Substitutions in a nanobody against a Bradyrhizobium DUF6894 protein

The target was a DUF6894 domain-containing protein from Bradyrhizobium, possibly a single domain of it: MPRYFFHVIHKRRELDREGYELPDEHAAWKEATVTAGQILQGLHGKLTPDREWRMEVVDESRNTLYVLRINAEKRT

The starting nanobody, numbered sequentially like the target: QVKLEESGGGSVQAGGSLRLSCAASGHISGLLSMGWFRQVPGKEREGVARIRAVTDATWYADSVRDRFTISQDNAKNTVYLQMNSLKLEDTAIYYCTLEIYRPDDGYPIEEVWGQGTQVTVSS

All structures and binding effects described here were predicted by computation, and none was measured.

The first variant was R52→L in CDR2. The arginine formed a salt bridge with target E31, hydrogen-bonded to Y20 and T35, and lay against Y20. The variant scored far below the starting design, and the model could not place it reliably. Leucine can replace neither the charge nor the hydrogen bonds, which probably explains the drop.

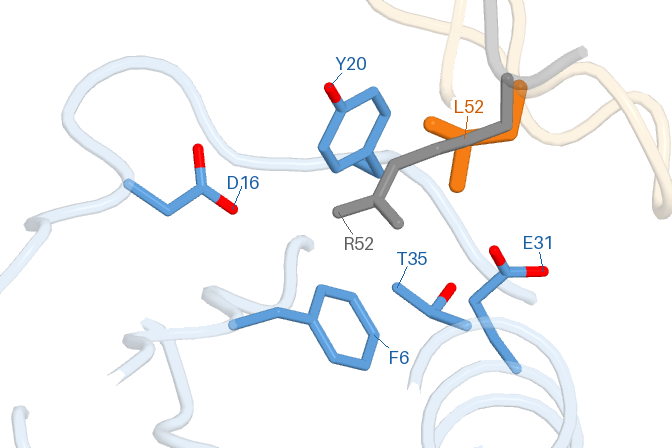
R52→L near target Y20, E31 and T35, with the old side chain gray, the new one orange and target residues blue. Here and below, any dashes link polar atoms that lie close in one sampled model; the text counts only contacts that most of the models share.

Next came L31→Q in CDR1 and E99→D in CDR3. L31 made a backbone hydrogen bond to target Q38, while E99 grazed Y20. Predicted binding was essentially unchanged, so the incumbent stayed. Q31 kept the bond, which needs no particular side chain, and the shorter D99 made no lasting contact.

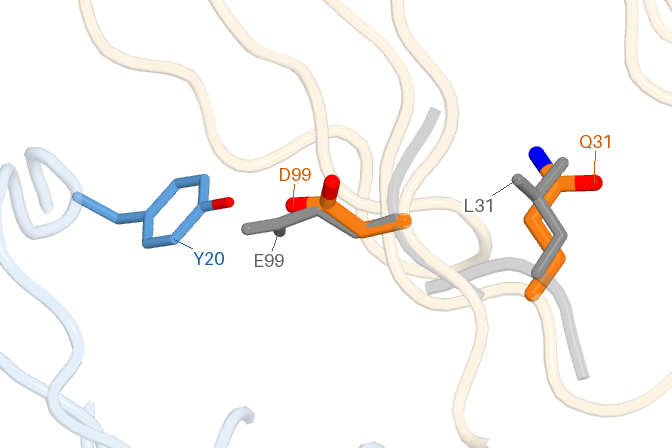
L31→Q and E99→D, with target Y20.

L32→Y was paired with D104→I. L32 rested against target Q38, and D104 brushed K46. This variant was far less likely to bind, by the model, and had no dependable pose. Tyrosine may have crowded the target helix, but the two substitutions cannot be separated.

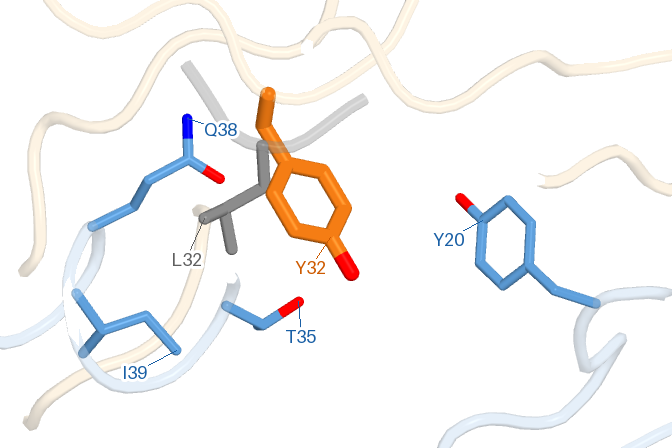
L32→Y beside target Y20, T35, Q38 and I39.

R50→I, Y101→W and G106→N came together. R50 formed salt bridges with target D16 and E18 and hydrogen-bonded to Y20. Y101 lay against I39 and L43, and G106 skimmed H10 and K11. The modelled interaction got much weaker, leaving no trustworthy placement. The lost salt bridges are a plausible cause, though either other change could have contributed.

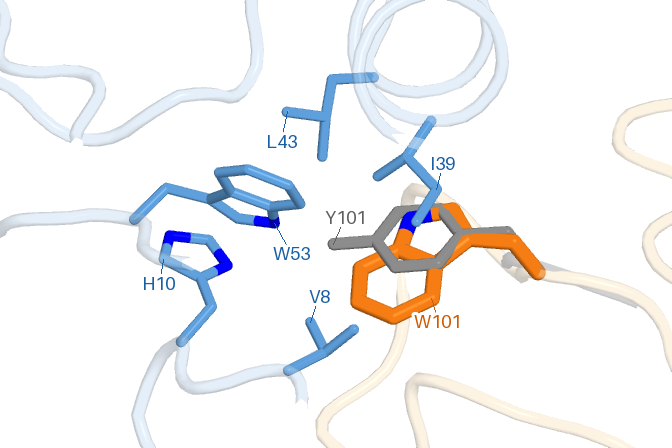
Y101→W among target V8, H10, I39, L43 and W53.

R50→Y then changed that same arginine, the partner of target D16, E18 and Y20, on its own. It scored far below the incumbent, again without a reliable pose. The likely reason is that a neutral ring cannot balance two acidic side chains.

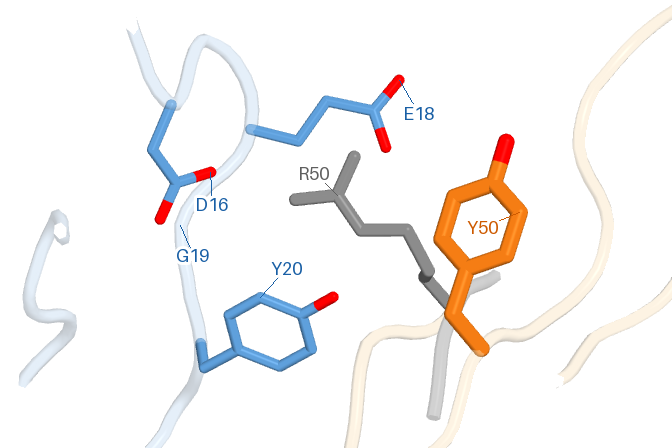
R50→Y facing target D16, E18, G19 and Y20.

D105→L replaced a CDR3 aspartate that formed a salt bridge with target K11. The variant was about as likely to bind, by the model, and was not kept. L105 had no persistent contact, so that bridge apparently contributed little.

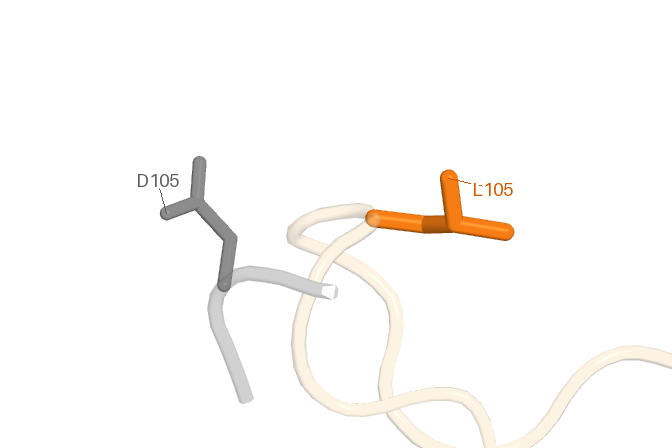
D105→L, with the old binder laid onto the new pose and no target residue close enough to draw.

G30→N in CDR1 was combined with P108→A in CDR3. G30 had no regular contact, and P108 only brushed target E14. The modelled interaction got stronger, and this became the incumbent. N30 lightly touched target Q38, G42 and H44, while A108 settled against E14. Framework Y60 gained a backbone hydrogen bond to target E21, and R50 lost its bond to Y20. Removing proline may have let CDR3 fit more closely, but neither change was tested alone.

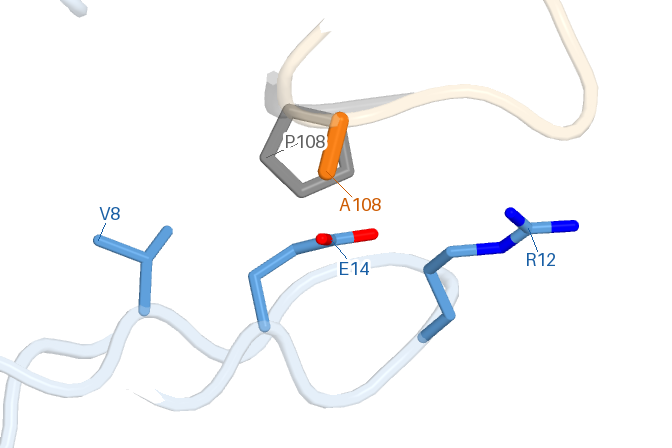
P108→A next to target V8, R12 and E14.

In the variant with S33→V and Y107→V, both old residues had only glancing contacts, S33 with target Y20 and Y107 with R12 and E14. It scored below the incumbent. The valines kept those light contacts, and R50 regained its bond to Y20 while Y60 lost its bond to E21. These shifts do not clearly explain the decline.

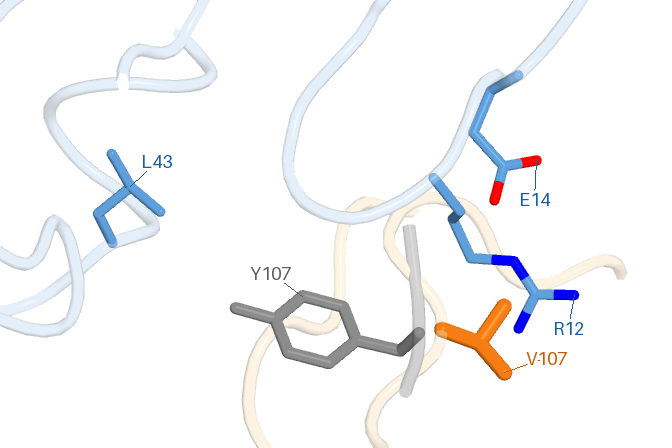
Y107→V with target R12, E14 and L43.

L32→Q and P103→Q replaced residues lying against target Q38 and against G42 and L43, respectively. Binding became less likely, by the model. Q32 hydrogen-bonded to target Y20, and Q103 moved against H44. Other hydrogen bonds formed too, but Y101 left target L43, D104 lost a salt bridge to K46, and Y60 lost its bond to E21. The new polar contacts apparently did not make up for the lost ones, including the nonpolar cover over L43.

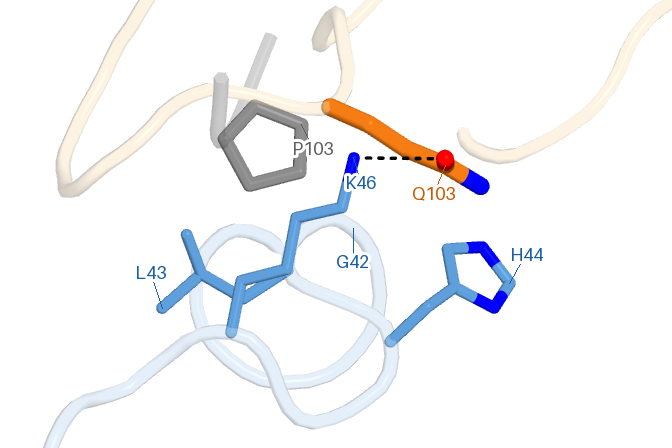
P103→Q near target G42, L43, H44 and K46.

T58→W changed a CDR2 residue whose backbone hydrogen-bonded to that of target E21. The prediction hardly moved, and the incumbent remained. W58 kept the bond and laid its ring against target M1 and E21, but Y60 lost its bond to E21, perhaps cancelling any gain.

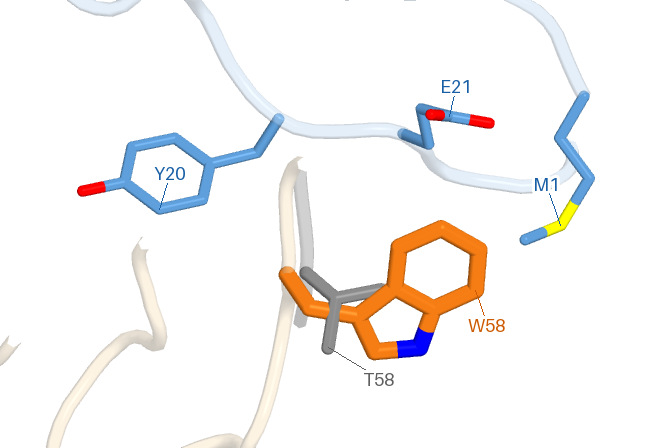
T58→W alongside target M1, Y20 and E21.

D105→R changed a residue that by now had no stable contact with the target. The variant scored above the incumbent and replaced it. R105 made no stable contact either. Elsewhere, N30 hydrogen-bonded to the backbone of target G42 and Y107 settled against H10 and K11, while the L32–Q38, Y101–L43 and D104–K46 contacts (binder first) disappeared. The benefit was probably indirect, perhaps through the shape of CDR3.

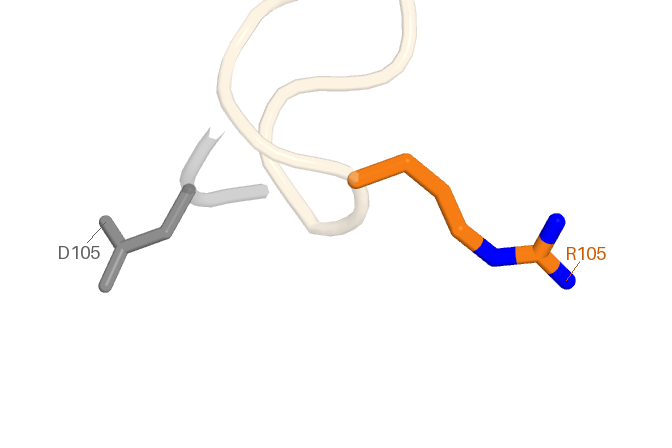
D105→R, with the old binder laid onto the new pose and no target residue within drawing range.

N30→Y came with R52→A. N30 touched target G42 and bonded to its backbone, while R52 lay against Y20 and paired with E31. The modelled interaction weakened. Y30 reached target Q41 and G42 and hydrogen-bonded to H44, but A52 kept only the Y20 contact, and R50 lost its bridge to E18. Given the result with R52→L, losing the arginine is the likelier cause.

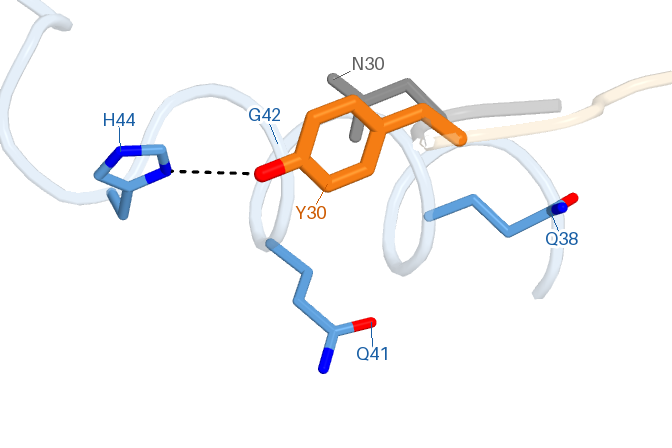
N30→Y by target Q38, Q41, G42 and H44.

R50→L, I51→V and A57→S were all in CDR2. R50 bridged to target D16 and E18, I51 grazed Y20, and A57 rested on Y20. The variant scored below the incumbent. L50 still touched target E18 and Y20, V51 still grazed Y20, and S57 added a hydrogen bond to E31. R52 picked up a bridge to target D16, which may have softened the loss of charge at position 50.

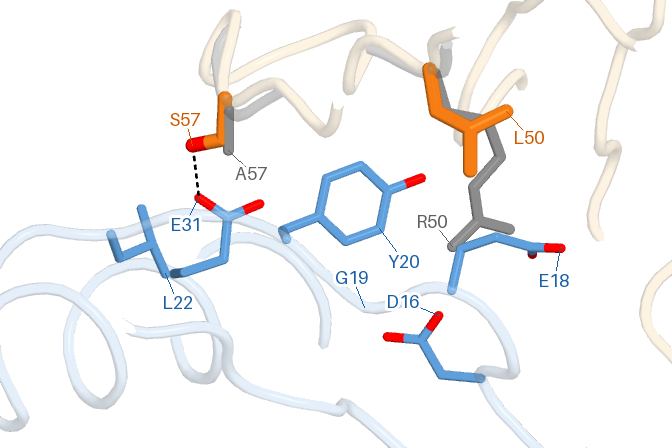
R50→L and A57→S with target D16, E18, Y20 and E31.

R52→S and Y101→L replaced the partners of target Y20 and E31 and of I39, respectively. The model made this variant much less likely to bind. S52 still touched target Y20 and hydrogen-bonded to E31, and L101 contacted I39 and G42, but N30 left G42 and R50 lost its bridge to E18. A neutral hydrogen bond seems a poor replacement for the salt bridge, although L101 may share the blame.

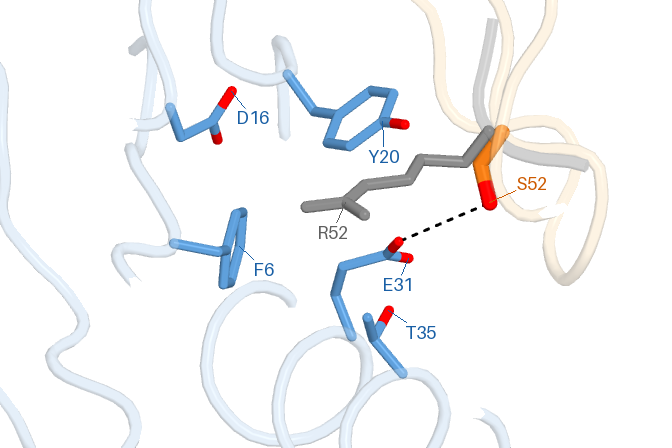
R52→S near target D16, Y20, E31 and T35.

With T58→S and Y101→M, the old contacts were the backbone bond to target E21 and the packing against I39. The modelled interaction got weaker. Both contacts survived, but P103 left target L43, R52 no longer lay against E31, and N30 moved its bond from G42 to Q38. Flexible methionine may support this patch less well than a ring, though S58 could also matter.

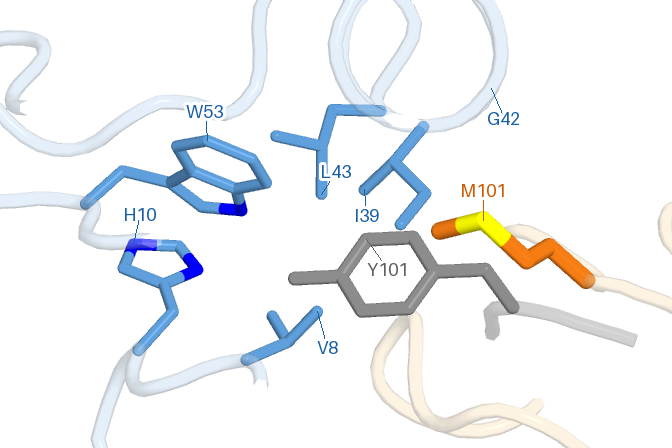
Y101→M among target V8, H10, I39, L43 and W53.

L31→T, T58→Y and G106→D each changed a residue that hydrogen-bonded through its backbone, to target Q38, E21 and R12, respectively. This variant scored above the incumbent and took its place. T31 and Y58 kept their bonds, Y58 also covered target M1 and E21, and D106 formed a salt bridge with R12. L32 returned to target Q38, and Y101 to L43. The new charge pair is an attractive explanation, especially as similar packing by W58 brought no net gain, but it was not isolated.

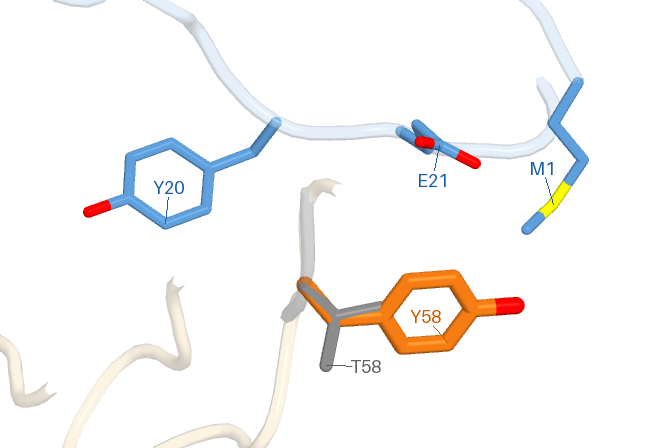
T58→Y against target M1, Y20 and E21.

That variant was the best overall, carrying G30→N, L31→T, T58→Y, D105→R, G106→D and P108→A. It scored far above the start, with a confidently predicted interface.

Its sequence: QVKLEESGGGSVQAGGSLRLSCAASGHISNTLSMGWFRQVPGKEREGVARIRAVTDAYWYADSVRDRFTISQDNAKNTVYLQMNSLKLEDTAIYYCTLEIYRPDRDYAIEEVWGQGTQVTVSS

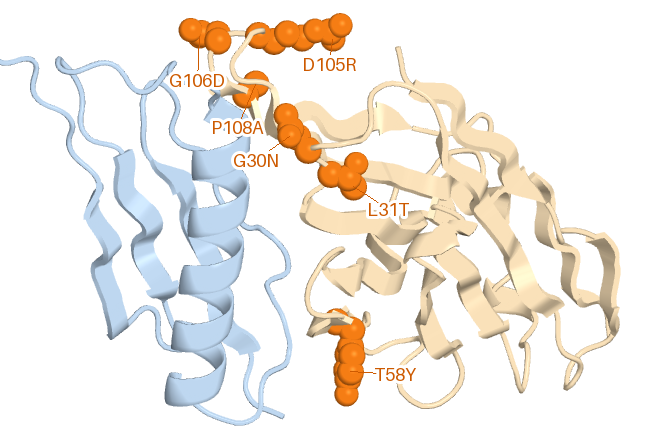
The final complex, with the target pale blue, the binder pale orange and side chains that differ from the start as orange spheres.

For this target, the predictions favor arginines at binder positions 50 and 52, meeting the acidic D16, E18 and E31 and lying against Y20. Every variant that lost either one scored lower. They also favor nonpolar cover for target I39 and L43 from L32, Y101 and P103, although replacements there were tested only in combination. Binder positions 31 and 58 bond through the backbone to target Q38 and E21 and appear more tolerant.

In CDR3, the best prediction had an acid at 106 opposite target R12, tyrosine at 107 against H10, K11, L43 and K46, alanine at 108, and an arginine at 105 whose benefit no direct contact explains. I109 against target V8 and E14, and E111 paired with R17, also contributed contacts but were never varied. Above all, the predictions argue against neutralizing the CDR2 arginines, or trading established packing for extra hydrogen bonds.